# Mutating a nanobody against a DNA transformation protein

A lone arginine stands among the glutamates and aspartates of a mostly helical patch on our target, a DNA transformation protein from Gammaproteobacteria. The binder modelled against this patch is a nanobody of 116 residues.

The target sequence, possibly one domain of the protein: MSANQFANSLHDVFSTFGPIHLKRMFGGHGVFSQGKMFALVVSDQLYIKVDAGMKQALEERGYSPFTYVRQGKTIALSYMEAPEEIYDDPDDACDWARQAYAAALAGK

The starting nanobody: QLQLVESGGGLVQAGGSMRLSCAASGTISGYVMGWHRQAPGKQRELVAKISSRGTKYDDSVKGRFTISRDNTKNTVYLQMNSLKVEDTAVYYCAAFPRKPSGTTYWGQGTQVTVSS

Every structure and binding outcome here is computed, and none is measured. Numbering runs sequentially along each chain, without an antibody scheme.

In the starting model, the binder's CDR3 loop lays F96 against target E60 and R61, while binder R98 and K99 pair with aspartates. CDR2 contributes polar contacts through K49, S51 and R53. Each step mutates the best design so far, called the incumbent, and is judged against it.

## Step 1

My read on S to G at position 51 with P to G at position 100 is a predicted loss in affinity. In the incumbent, binder S51 hydrogen-bonds to target E84, and binder P100 rests against target D95, W96 and Q99. The variant cannot be placed reliably. Glycine removes side-chain contacts and loosens the backbone, so either mutation could be responsible, and neither is kept.

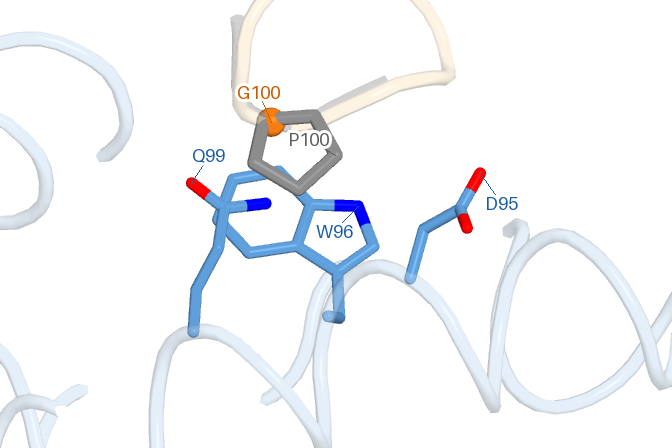
P to G at position 100 beside target D95, W96 and Q99, with the old side chain gray, the new residue orange and the target's residues blue. Only one of the repeated predictions is pictured each time, with dashes for its possible hydrogen bonds; the text counts only contacts that most of the models share.

## Step 2

One would expect the variant with F to E at position 96 to bind far more weakly than the incumbent. The phenylalanine lies against target E60 and R61, whereas the glutamate variant yields no trustworthy complex. Although glutamate could in principle pair with the arginine, it probably cannot replace the ring's broad packing surface. The mutation is dropped.

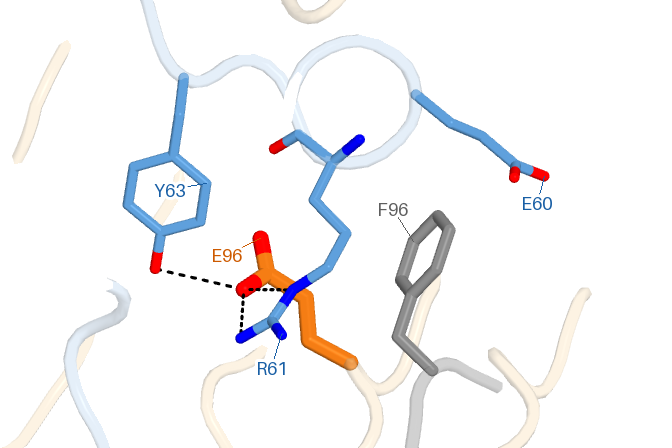
F to E at position 96, near target E60, R61 and Y63.

## Step 3

For K to Y at position 56 with F to K at position 96, the predicted effect on binding is strongly unfavorable. Binder K56 only grazes target G62 in the incumbent, and the variant has no dependable placement. Given step 2, losing the ring is the likelier cause, though this pair cannot prove it. Both mutations are discarded.

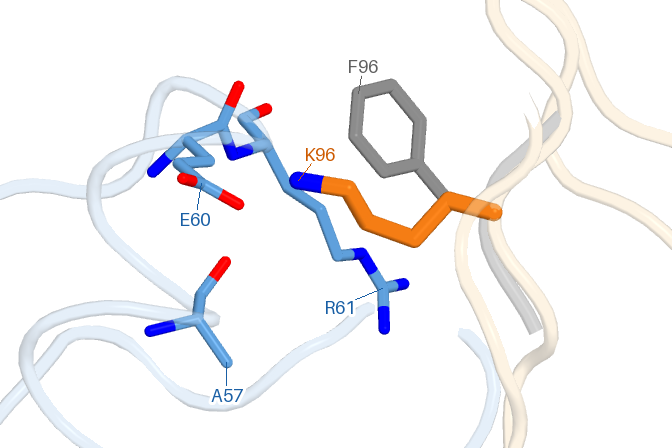
F to K at position 96, overlaid on the incumbent's pose near target A57, E60 and R61.

## Step 4

With F to R at position 96, predicted binding worsens sharply. Arginine offers a flat end group and a charge complementary to target E60, yet no convincing complex emerges. Since single mutations to either charge fare badly, the packing against target E60 and R61 appears to need an uncharged surface. Phenylalanine stays.

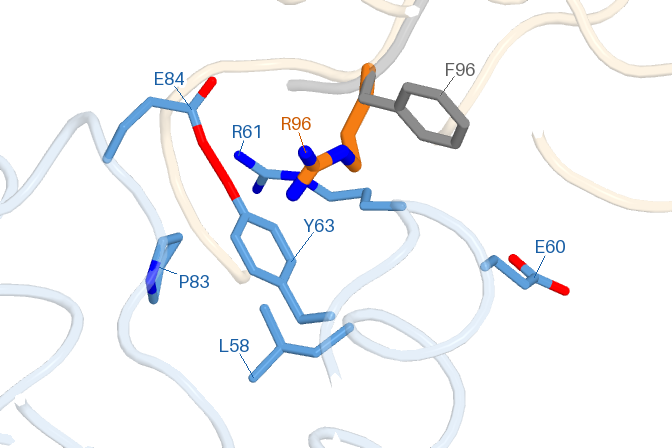
F to R at position 96, overlaid on the incumbent's pose among target residues including E60, R61, Y63 and E84.

## Step 5

After S to T at position 52 and S to G at position 101, modelled engagement of the target persists about unchanged. Binder S52 brushes target D88, and threonine brushes E84 as well. Glycine gives up the faint contact of binder S101 with target Q99. These marginal contacts seem to contribute little, and the incumbent stands.

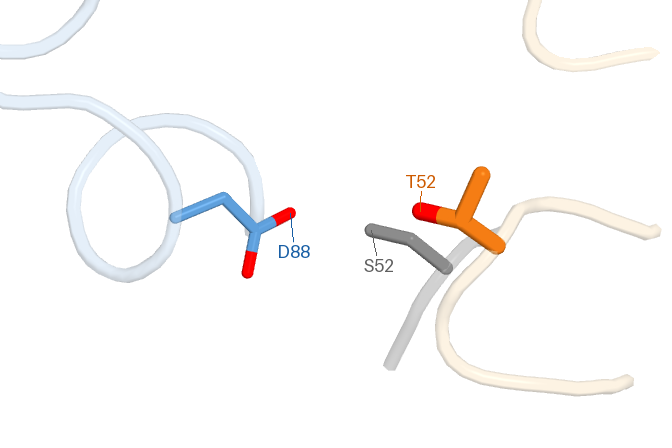
S to T at position 52, beside target D88.

## Step 6

I read the prediction for V to K at position 32 with P to L at position 100 as probably no real difference in affinity. The contacts nevertheless change considerably. Where valine skims target R61 and E84, lysine forms salt bridges with E84 and E85 and a hydrogen bond to Y63. Leucine keeps the packing against target W96 and Q99, trades D95 for M54, and hydrogen-bonds through its backbone to R61.

Elsewhere, binder K56 gains a salt bridge to target E81, but binder F96 leaves target E60 and binder R98 loses its bridge to target D88. Gains and losses plausibly cancel, and neither mutation is carried forward.

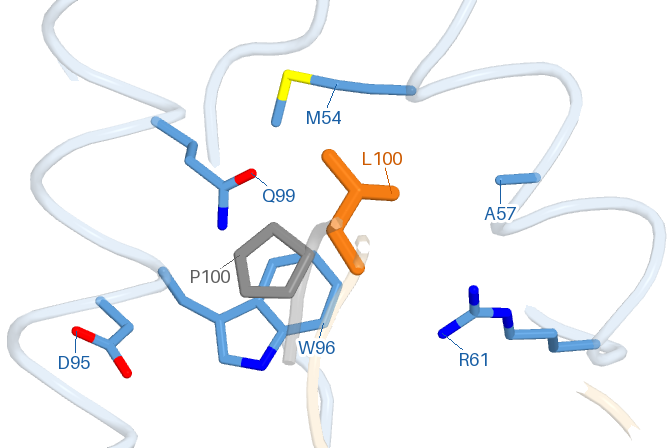
P to L at position 100, with target M54, A57, R61, D95, W96 and Q99.

## Step 7

The variant with F to L at position 96 and P to V at position 100 is expected to bind much more weakly. Both packing positions stay hydrophobic, but the model no longer settles on a complex. Shape may therefore matter against target E60 and R61, around target W96, or in both places. The incumbent remains.

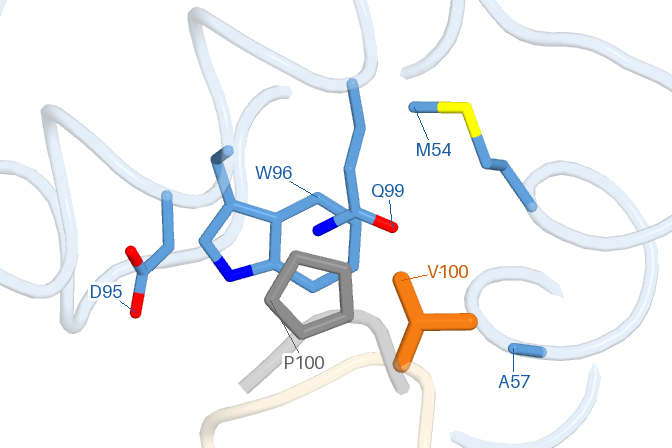
P to V at position 100, with target M54, A57, D95, W96 and Q99.

## Step 8

The computed effect on binding of V to I at position 32 with S to Q at position 52 is favorable. Isoleucine skims target R61 and E85, where valine skims R61 and E84. Glutamine, like serine, only just reaches target D88. These light contacts do not explain the gain, and neither mutation can be credited alone. Both enter the new incumbent.

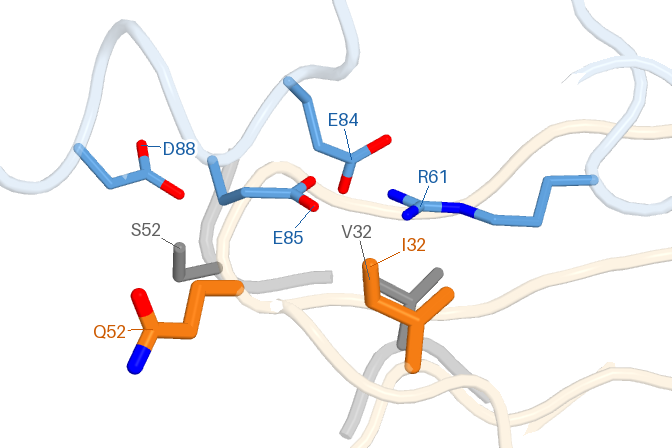
V to I at position 32 and S to Q at position 52, with target R61, E84, E85 and D88.

## Step 9

Predicted binding with S to G at position 51 and P to D at position 100 worsens greatly. No reliable pose remains to inspect. Glycine removes the hydroxyl that bonds to target E84, while aspartate puts a negative charge where proline meets target D95. Repulsion could explain why this pair fares worse than the pair in step 1. It is set aside.

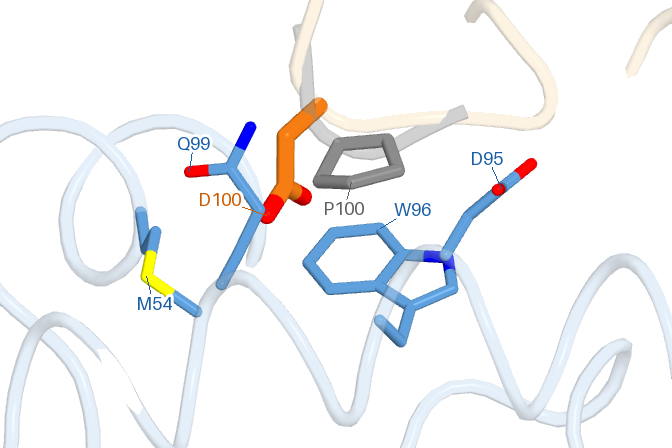
P to D at position 100, overlaid on the incumbent's pose near target M54, D95, W96 and Q99.

## Step 10

With P to D at position 97 and P to Y at position 100, modelled engagement wanes markedly. Binder position 97 keeps its backbone hydrogen bond to target R61. Tyrosine leaves target D95 but spreads over G53, M54, A57, W96 and Q99, and hydrogen-bonds to the M54 backbone. The contacts alone do not account for the loss. Removing both prolines may loosen CDR3, and the aspartate may be repelled by the acidic site. Neither mutation is kept.

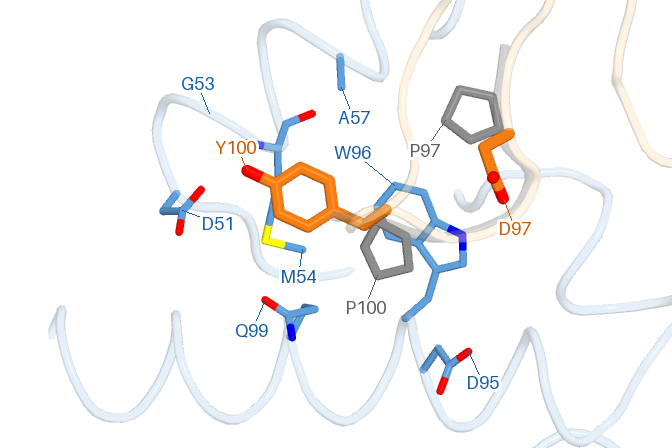
P to D at position 97 and P to Y at position 100, with target residues including G53, M54, A57, W96 and Q99.

## Step 11

My read on F to K at position 96 with K to R at position 99 is a large predicted loss in affinity. Binder K99 forms salt bridges with target D92 and D95, and arginine preserves its charge, but the variant finds no credible pose. The missing phenylalanine could explain the whole result, so we learn little about the arginine. The incumbent is unchanged.

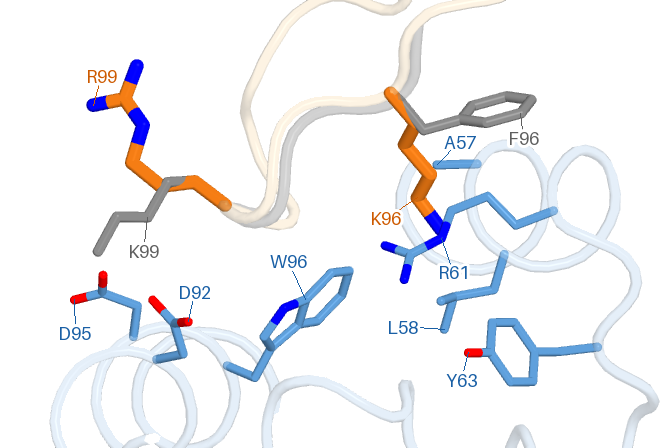
F to K at position 96 and K to R at position 99, overlaid on the incumbent's pose near target residues including R61, Y63, D92, D95 and W96.

## Step 12

One would expect K to G at position 56 with K to I at position 99 to weaken binding severely. Neither residue at position 56 holds a steady target contact. Isoleucine still touches target D95 but cannot reproduce lysine's salt bridges with D92 and D95, and binder K49 also loses its hydrogen bond to target Y63. Lost charge pairing is the natural suspect, although both mutations reduce the binder's positive charge. Both lysines stay.

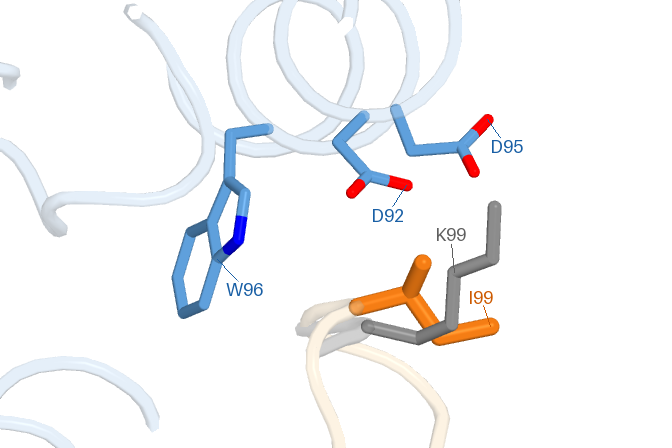
K to I at position 99, with target D92, D95 and W96.

## Step 13

On its own, F to I at position 96 has a strongly unfavorable predicted effect on binding. Isoleucine still sits against target R61 but no longer packs against E60. This isolates what step 7 could only suggest: hydrophobicity seems insufficient here, perhaps because it takes a broad ring to span both residues. The mutation is rejected.

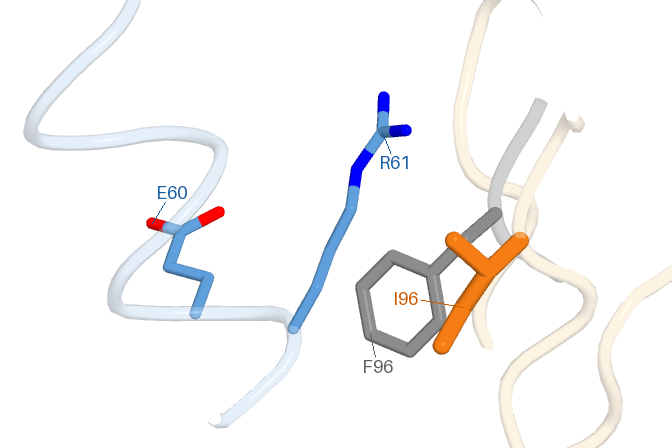
F to I at position 96, beside target E60 and R61.

## Step 14

With S to V at position 51, computed binding worsens steeply. Serine hydrogen-bonds to target E84, whereas the valine variant cannot be positioned with confidence. The cause could be the missing hydroxyl, or a branched, nonpolar group crowding a spot beside a carboxylate. Serine is retained.

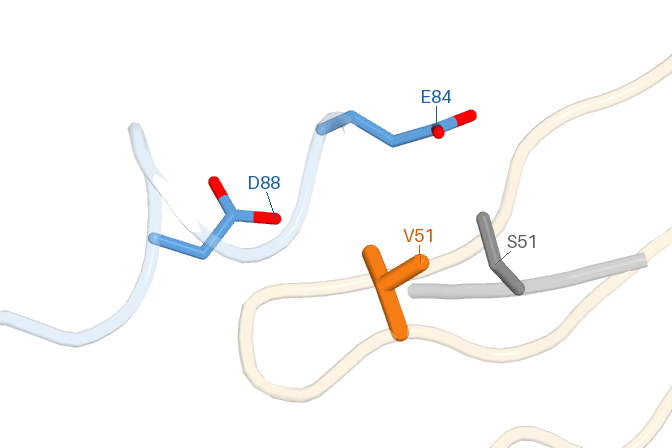
S to V at position 51, near target E84 and D88.

## Step 15

Following I to H at position 32 and K to F at position 99, predicted engagement falls away sharply. No well-defined complex results. Binder I32 only skims target R61 and E85, while binder K99 pairs with target D92 and D95. As in step 12, an uncharged residue probably suits those aspartates poorly, though histidine may share the blame. Neither is carried forward.

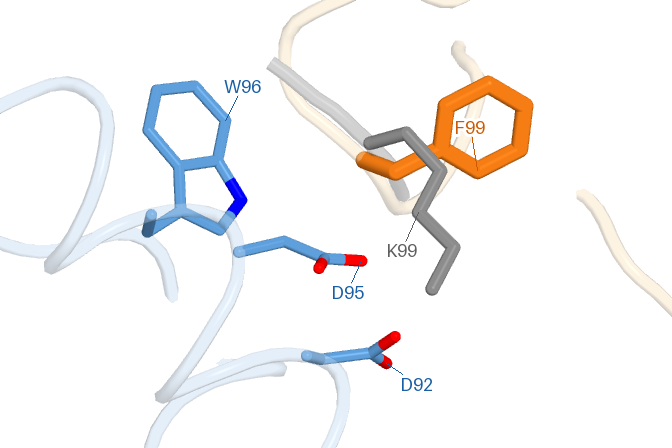
K to F at position 99, with target D92, D95 and W96.

## Step 16

I read R to Y at position 53 with S to T at position 101 as a predicted gain in affinity. Tyrosine replaces arginine's salt bridge to target D88 with a hydrogen bond, and extends the packing against E84 and D88 to include E85. Threonine settles against target Q99, which serine merely grazes.

Binder I32 now packs against target R61, while binder S51 loses its hydrogen bond to target E84, so that bond appears dispensable in this setting. Closer packing may outweigh the lost polar contacts, though the mutations' shares cannot be separated. This variant becomes the incumbent.

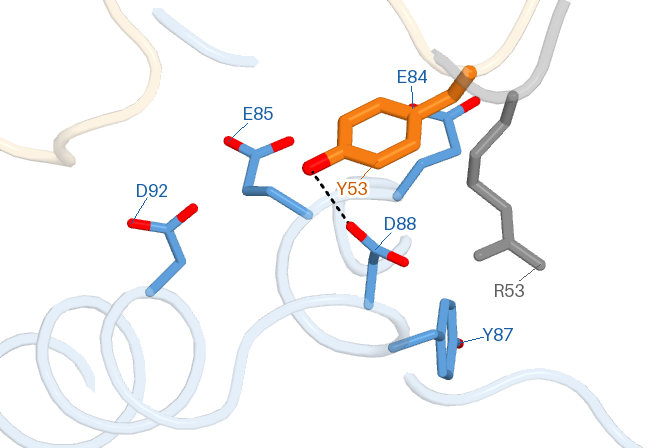
R to Y at position 53, with target E84, E85, Y87, D88 and D92.

## Step 17

The variant with R to Y at position 98 is expected to bind more tightly. In the current incumbent, the arginine forms salt bridges with target D89 and D92. Tyrosine gives these up, keeping the packing against target E85 and the backbone hydrogen bond to target W96. No new contact explains the gain. Perhaps the ring costs less to immobilize and strip of water than a flexible, charged chain. The mutation is kept.

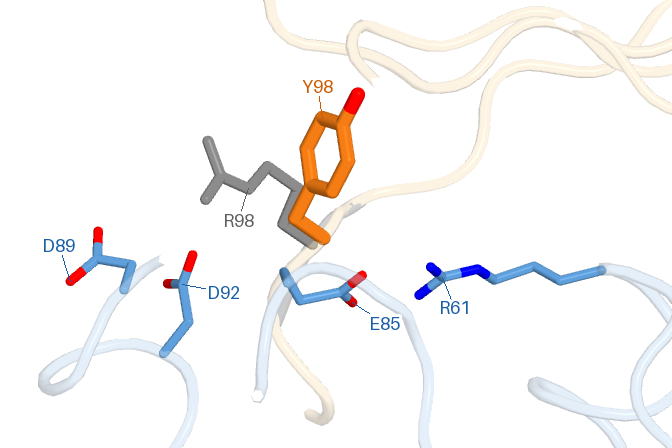
R to Y at position 98, with target R61, E85, D89 and D92.

## The final design and what the target wants

The best design overall is the variant from step 17: QLQLVESGGGLVQAGGSMRLSCAASGTISGYIMGWHRQAPGKQRELVAKISQYGTKYDDSVKGRFTISRDNTKNTVYLQMNSLKVEDTAVYYCAAFPYKPTGTTYWGQGTQVTVSS

It carries V to I at position 32, S to Q at position 52, R to Y at positions 53 and 98, and S to T at position 101. It is predicted to bind far better than the start, and its interface is modelled with confidence.

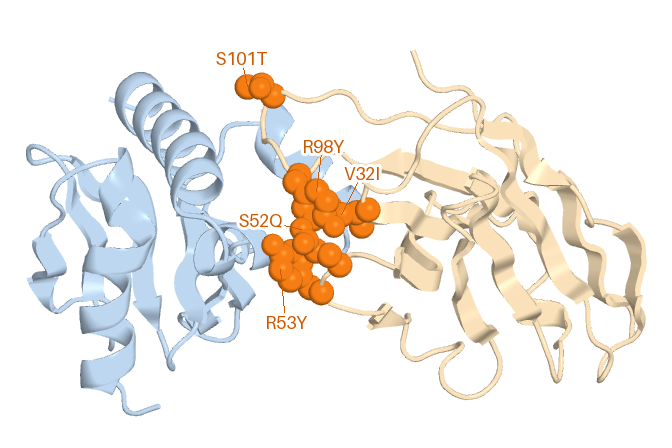
The final complex, with the target pale blue, the binder pale orange and the side chains that differ from the start as orange spheres.

Above all, the predictions favor phenylalanine at binder position 96, lying across target E60 and R61. They also favor lysine at 99, facing target D92 and D95, although that evidence comes from paired mutations. Serine is preferred at 51. The prolines at 97 and 100 are worth retaining, though neither is tested alone and leucine at 100 is tolerated alongside lysine at 32. Binder H36, K49 and W106 also contact the target stretch from E60 to Y63, but are never varied.

Around this core, the predictions favor uncharged packing: tyrosine at binder position 98 against target E85, and tyrosine at 53 against target E84, E85 and D88, together with threonine at 101 against target Q99. Isoleucine at 32 and glutamine at 52 likewise help as a pair.

They disfavor charged or aliphatic replacements at binder position 96, valine at 51, and combinations that remove the charge at 99 or put aspartate in place of a CDR3 proline. Acidic as this site is, the models favor positive charge selectively, with aromatic rings covering much of the remaining surface.